Interviewer: The target is a Nudix hydrolase domain-containing protein from Erysipelotrichales, possibly just one domain of it. Target sequence: MHHTCYDSKKERIKMGKVNFHITVKAIVIHEGKILIMKRVRPSSDGLGWWELPGGGLEYGETPHEALIRELKEETGLDIKILKPVYTFTAIRENYQTVGIGFLTIPTNDHVILSDEHTDYRFVSQDELKDSLDVHIYKDIEKALDEYNQLIEYHKLKK
The starting binder is a 67-residue minibinder. Starting sequence: MIELSDEEIEKDVAELLVETDKNLEKGEYPIAFVYVEVIKEFLEQNGYELKDEDLKERLEKAEEELS
How does it sit?

Designer: The binder's helix 2 lies along target strands, with P30, I31, V34, Y35 and V38 against a mostly greasy surface that includes F20, I22, V98, I100 and F102. At one end of that helix, E41 hydrogen-bonds to the target's T62 and the backbone of H64. Helix 1 brings D12 to the target's K83 and E15 to its M1, while the binder's leading loop puts I2 and L4 near L150 on a target helix. The structures are computer models, and every change in binding we discuss is a computed prediction, not a measurement.

Interviewer: Start with D12L. What does D12 do?

Designer: It sits on helix 1 and forms a salt bridge with the target's K83. The variant is inferior by the score, so D12 stays. L12 rests against the target's M1, K83 and P84, but it has no charge to pair with the lysine, which probably costs more than the added greasy contact returns.

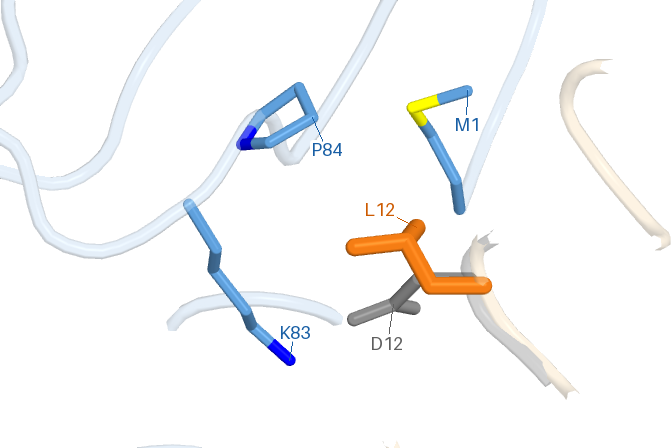
Close-up of D12L, with the old side chain in gray, the new one in orange and the target's M1, K83 and P84 in blue. Only one of the repeated predictions is pictured each time, with dashes for its possible hydrogen bonds; the description keeps to bonds found in a majority of the models.

Interviewer: Next, F42H on helix 2.

Designer: F42 lies against the target's K83 and P84. With histidine there, the variant is a better predicted binder and becomes the reference. H42 touches the same two residues, so its own contacts don't explain the gain. Elsewhere, the backbone of the binder's M1 picks up a hydrogen bond to the target's H154.

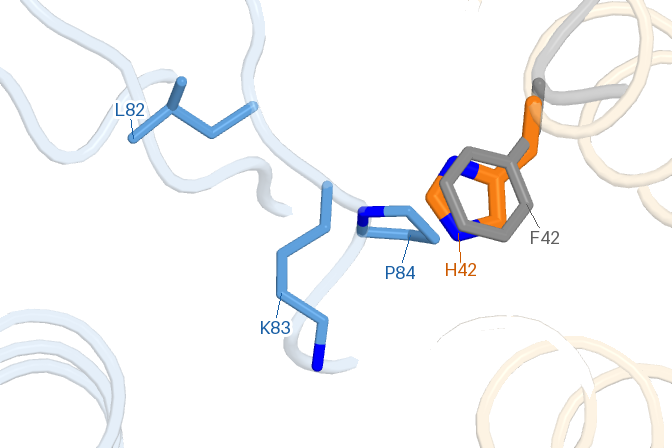
Close-up of F42H with the target's L82, K83 and P84.

Interviewer: E41S removes the acid you mentioned at the end of helix 2. What happens?

Designer: E41 has hydrogen bonds to the target's T62 and the backbone of H64, and lies against both residues. Even so, the change is predicted to be tolerated, with no real difference from the reference, which keeps E41. S41 touches only H64. New contacts from I2 and D12 to K80 and K83 may make up for the loss.

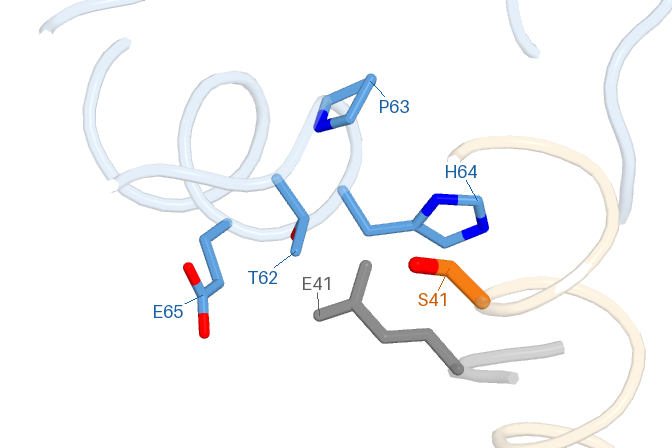
Close-up of E41S with the target's T62, P63, H64 and E65.

Interviewer: Now E19Q, back on helix 1. What is E19 touching?

Designer: The target's H3. The variant is expected to be a weaker binder, and E19 is retained. Q19 loses H3 and makes only slight contact with T87, and Y35 and V38 each lose a contact on the strands. Glutamine is about the same size but uncharged, and here it seems to find no good partner.

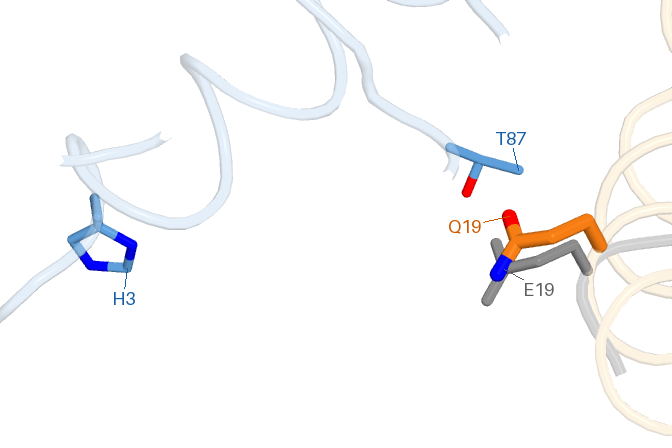
Close-up of E19Q with the target's H3 and T87.

Interviewer: Two changes together: E15I on helix 1 and Q45W on helix 2.

Designer: E15 hydrogen-bonds to the backbone of the target's M1 and rests on that residue; Q45 hydrogen-bonds to the backbone of I81. The pair is predicted to destabilize the complex, so neither is carried forward. I15 has no lasting contact with the target, whereas W45 keeps the bond to I81 and adds K80. That may point to position 15, but the two changes are not separated.

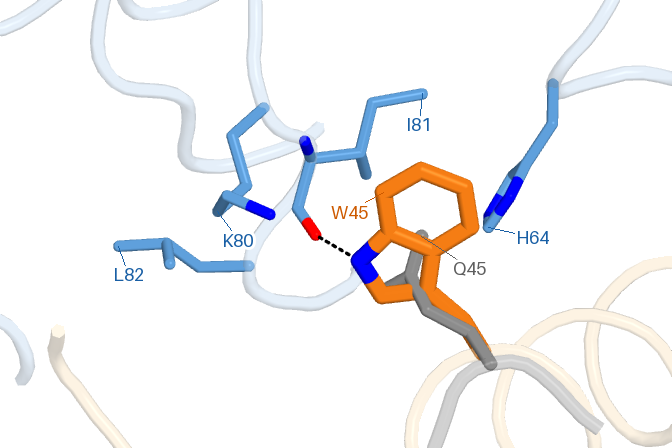
Close-up of Q45W, made together with E15I, with the target's H64, K80, I81 and L82.

Interviewer: Position 19 again, this time E19V.

Designer: The reference still has E19 against the target's H3. Valine is predicted to be advantageous, and V19 joins H42 in the reference. It touches H3 as well, so the contacts show little difference. One possible reason is that a small greasy side chain suits this spot better than a charged one.

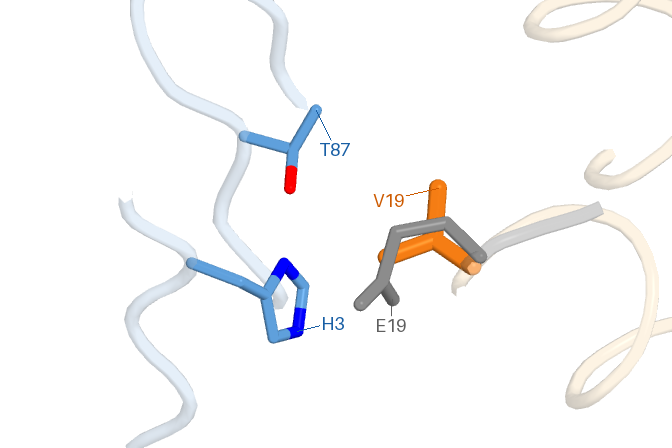
Close-up of E19V with the target's H3 and T87.

Interviewer: D12G comes with K26Q. What do those two residues contribute?

Designer: D12 holds its salt bridge with the target's K83, while K26, also on helix 1, has no steady contact. The variant is predicted to be badly damaging, and the reference is unchanged. Neither G12 nor Q26 touches the target. Losing the charge opposite K83 is the likelier cause, though glycine can also loosen a helix, and K26Q was not tried alone.

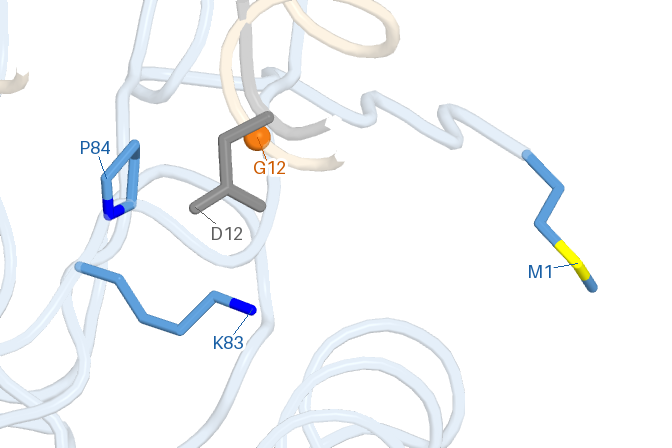
Close-up of D12G, made together with K26Q, with the target's M1, K83 and P84.

Interviewer: E15T, on its own?

Designer: E15 still has its hydrogen bond to the backbone of the target's M1, plus contact with that residue. By the score, threonine is inferior, and E15 remains. T15 rests on M1 but lacks the hydrogen bond; the shorter side chain probably reaches less.

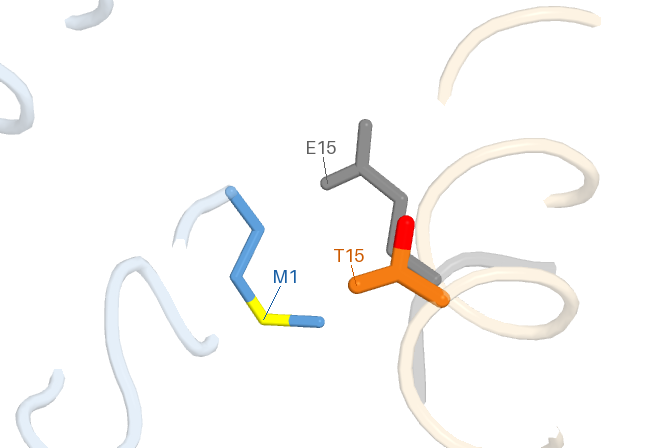
Close-up of E15T with the target's M1.

Interviewer: Then E8M with E15Y, both on helix 1.

Designer: E8 forms a salt bridge with the target's K83, and E15 holds on to M1. Together the changes are predicted to stabilize the complex, and both enter the reference. M8 now lies against Q149, L150 and Y153. Y15 leaves M1 for Y86 and T87, hydrogen-bonding to T87 and its backbone. D12 still pairs with K83, which may be why losing E8 is affordable. The credit can't be divided between the two.

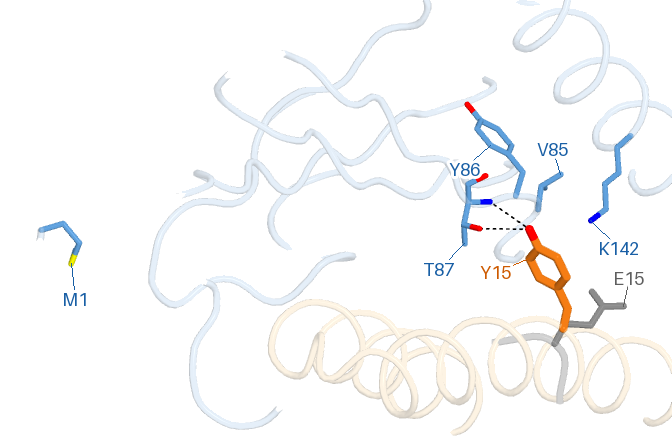
Close-up of E15Y, made together with E8M, with the target's M1, V85, Y86, T87 and K142.

Interviewer: What about Q45M on helix 2?

Designer: Q45 hydrogen-bonds to the backbone of the target's I81. The variant comes out level with the reference, which keeps Q45. M45 gives up that bond but rests against H64 and I81, so greasy contact may be standing in for the polar one.

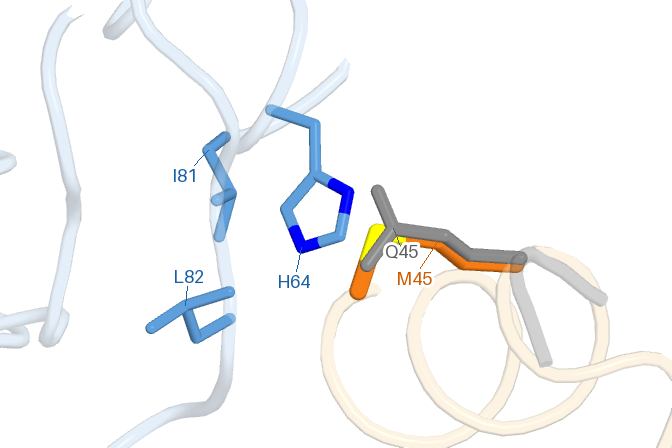
Close-up of Q45M with the target's H64, I81 and L82.

Interviewer: E65Y, near the end of the chain?

Designer: E65 is on helix 3, without a steady contact to the target. The change is predicted to be neutral, and the reference stands. Y65 finds no lasting partner either, which fits a position outside the interface.

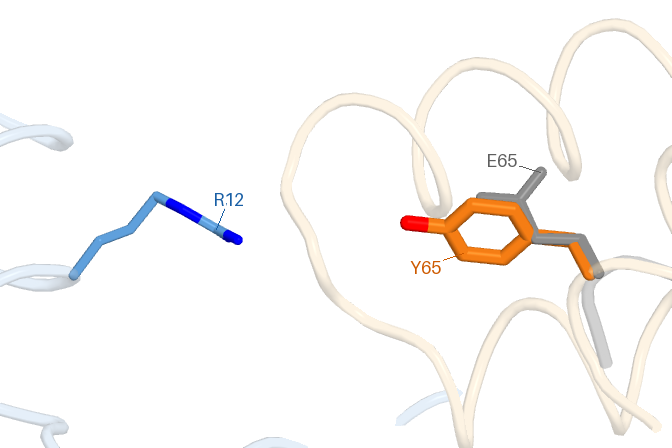
Close-up of E65Y with the target's R12.

Interviewer: L4V, in the leading loop, together with E65N.

Designer: L4 lies against the target's K83 and L150; E65 touches nothing steadily. The pair is tolerated in the prediction, neither gaining nor losing noticeably, and is not carried forward. V4 keeps L150 but drops K83, and N65 stays clear of the target. Valine is smaller yet still greasy, which is probably enough here.

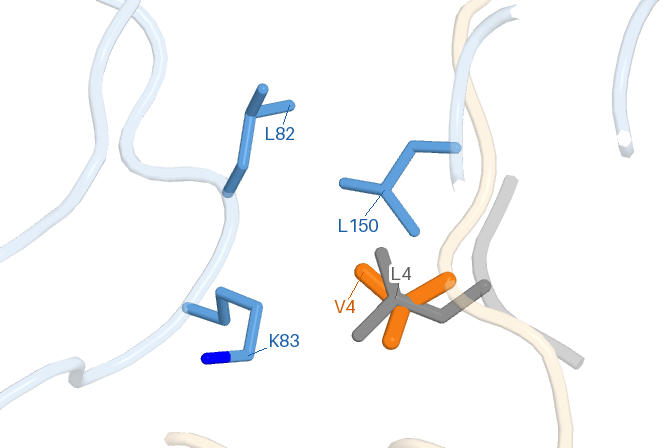
Close-up of L4V, made together with E65N, with the target's L82, K83 and L150.

Interviewer: Y29K, at the start of helix 2?

Designer: Y29 has only slight contact with the target's I13. The variant is predicted to bind about as well as the reference, which keeps Y29. K29 has no steady contact, so there was probably little to lose.

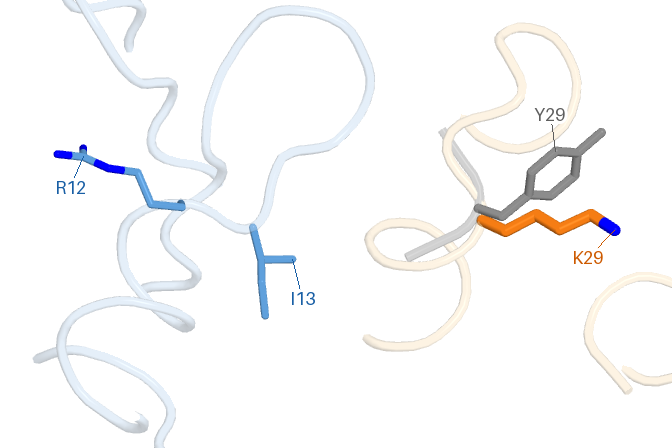
Close-up of Y29K with the target's R12 and I13.

Interviewer: Now two tyrosines change at once, Y15Q and Y35L.

Designer: Y15 rests on the target's Y86 and T87 and hydrogen-bonds to T87. Y35, on helix 2, lies against T87 and V98 and hydrogen-bonds to the backbone of G99. The double variant is a poorer predicted binder, so both tyrosines stay. Q15 has no steady contact, and L35 only grazes T87 and I100. Both rings and their hydrogen bonds are gone, and the loss can't be assigned to one position.

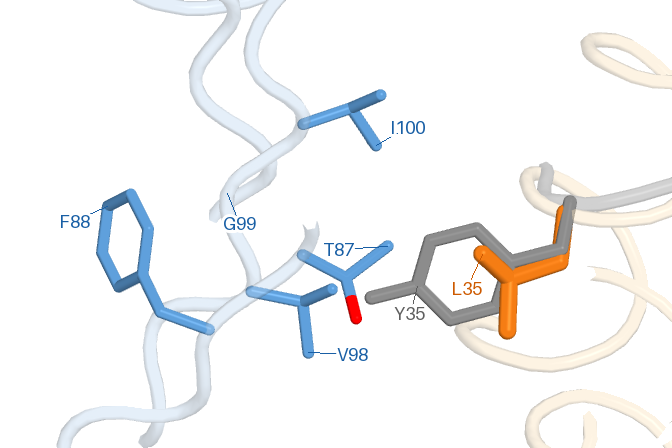
Close-up of Y35L, made together with Y15Q, with the target's T87, F88, V98, G99 and I100.

Interviewer: I2Y with Y15R?

Designer: I2, in the leading loop, touches the target's L82 and L150; Y15 has its contacts at Y86 and T87. The variant is expected to be a much weaker binder, and the reference holds. The binder shifts on the target, leaving Y2 against V40 and R15 close to R41, where like charges should repel. Which change moves the binder is unclear.

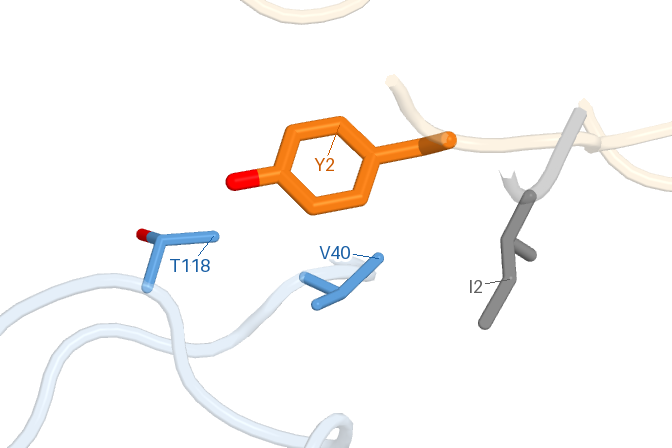
Close-up of I2Y, made together with Y15R, with the old binder laid onto the new pose and the target's V40 and T118.

Interviewer: E3T, next door in the loop?

Designer: E3 forms a salt bridge with the target's K157. Threonine makes no appreciable difference by the score, and E3 stays. T3 hydrogen-bonds to K157 instead, so a polar link survives without the charge.

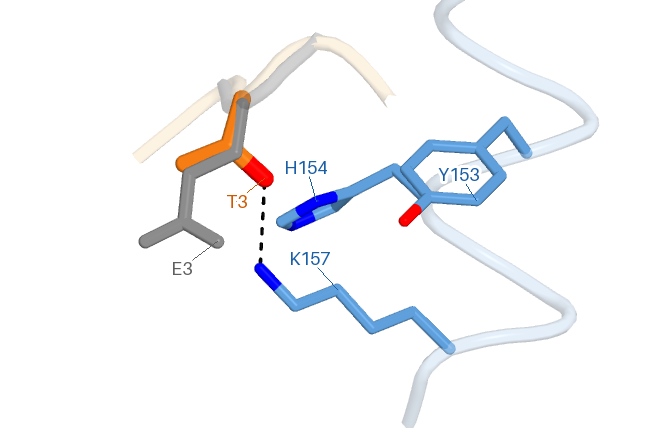
Close-up of E3T with the target's Y153, H154 and K157.

Interviewer: Y15F strips only the hydroxyl from Y15. Does that matter?

Designer: Y15 uses both its ring and its hydrogen bonds at T87, and also touches Y86. The variant is on a par with the reference in the prediction, and Y15 is kept. F15 loses the hydrogen bonds but rests on V85, Y86 and T87, which suggests that the aromatic ring matters more than the hydroxyl.

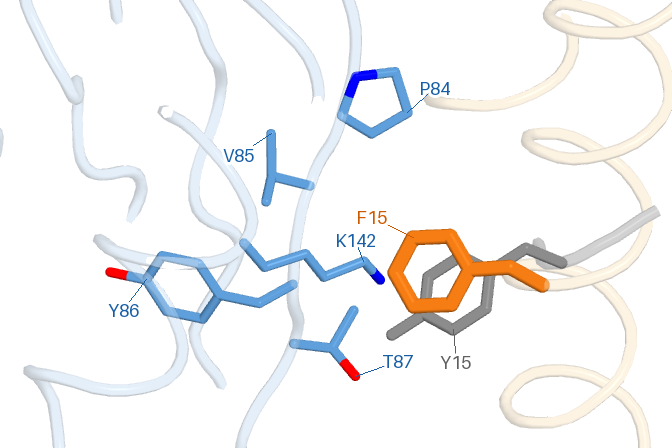
Close-up of Y15F with the target's P84, V85, Y86, T87 and K142.

Interviewer: And L4T?

Designer: L4 sits against the target's K83 and L150. This change is predicted to be severely damaging, and L4 remains. The binder lands in a different pose, with T4 touching nothing steadily. Threonine is close to valine in size but more polar, so a greasy side chain seems to be what this spot needs.

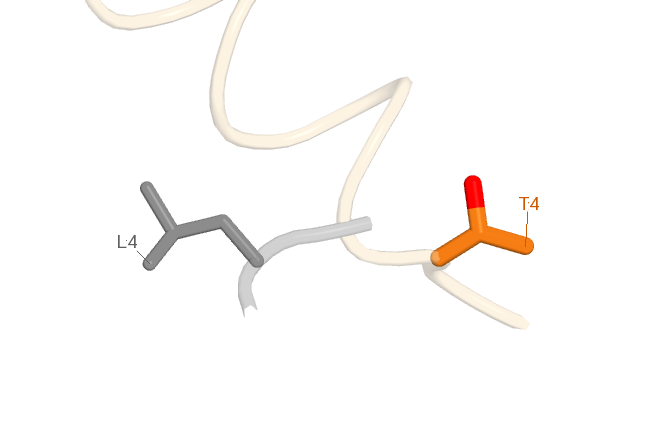
Close-up of L4T, with the old binder laid onto the new pose and no target residue close enough to be drawn.

Interviewer: So which design ends up best?

Designer: The reference carrying E8M, E15Y, E19V and F42H. It is predicted to bind far more strongly than the starting design, with a confidently modelled interface. Final sequence: MIELSDEMIEKDVAYLLVVTDKNLEKGEYPIAFVYVEVIKEHLEQNGYELKDEDLKERLEKAEEELS

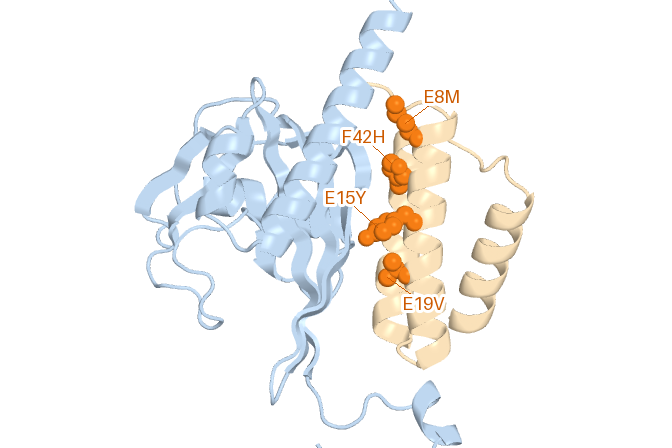
The whole final complex, target in pale blue and binder in pale orange, with the side chains that differ from the start as orange spheres.

Interviewer: What does this target want from a binder?

Designer: The predictions favor an acid at position 12, facing the target's K83: leucine there is inferior, and glycine, tested alongside K26Q, is much worse. Position 15 favors an aromatic ring against Y86 and T87. Phenylalanine matches tyrosine, while threonine falls short of even the original glutamate; isoleucine, glutamine and arginine appear only in losing pairs.

Position 4 needs a greasy side chain near L150. Leucine serves, valine is tolerated alongside E65N, and threonine should be avoided. At position 19, near H3 and T87, valine beats glutamate, and glutamine is worse than either. Histidine is preferred to phenylalanine at 42, beside K83 and P84, for reasons the contacts leave open. Methionine at 8 reaches the helix around L150, but its value is tied to the change at 15.

Y35 and I2 make good contacts and are worth keeping, though each was changed only alongside position 15. Positions 3, 29, 41, 45 and 65 look more forgiving: each accepts at least one substitution without a clear predicted loss. That makes them places to adjust other properties, while the acid at 12, the ring at 15 and the greasy contact at 4 are left alone.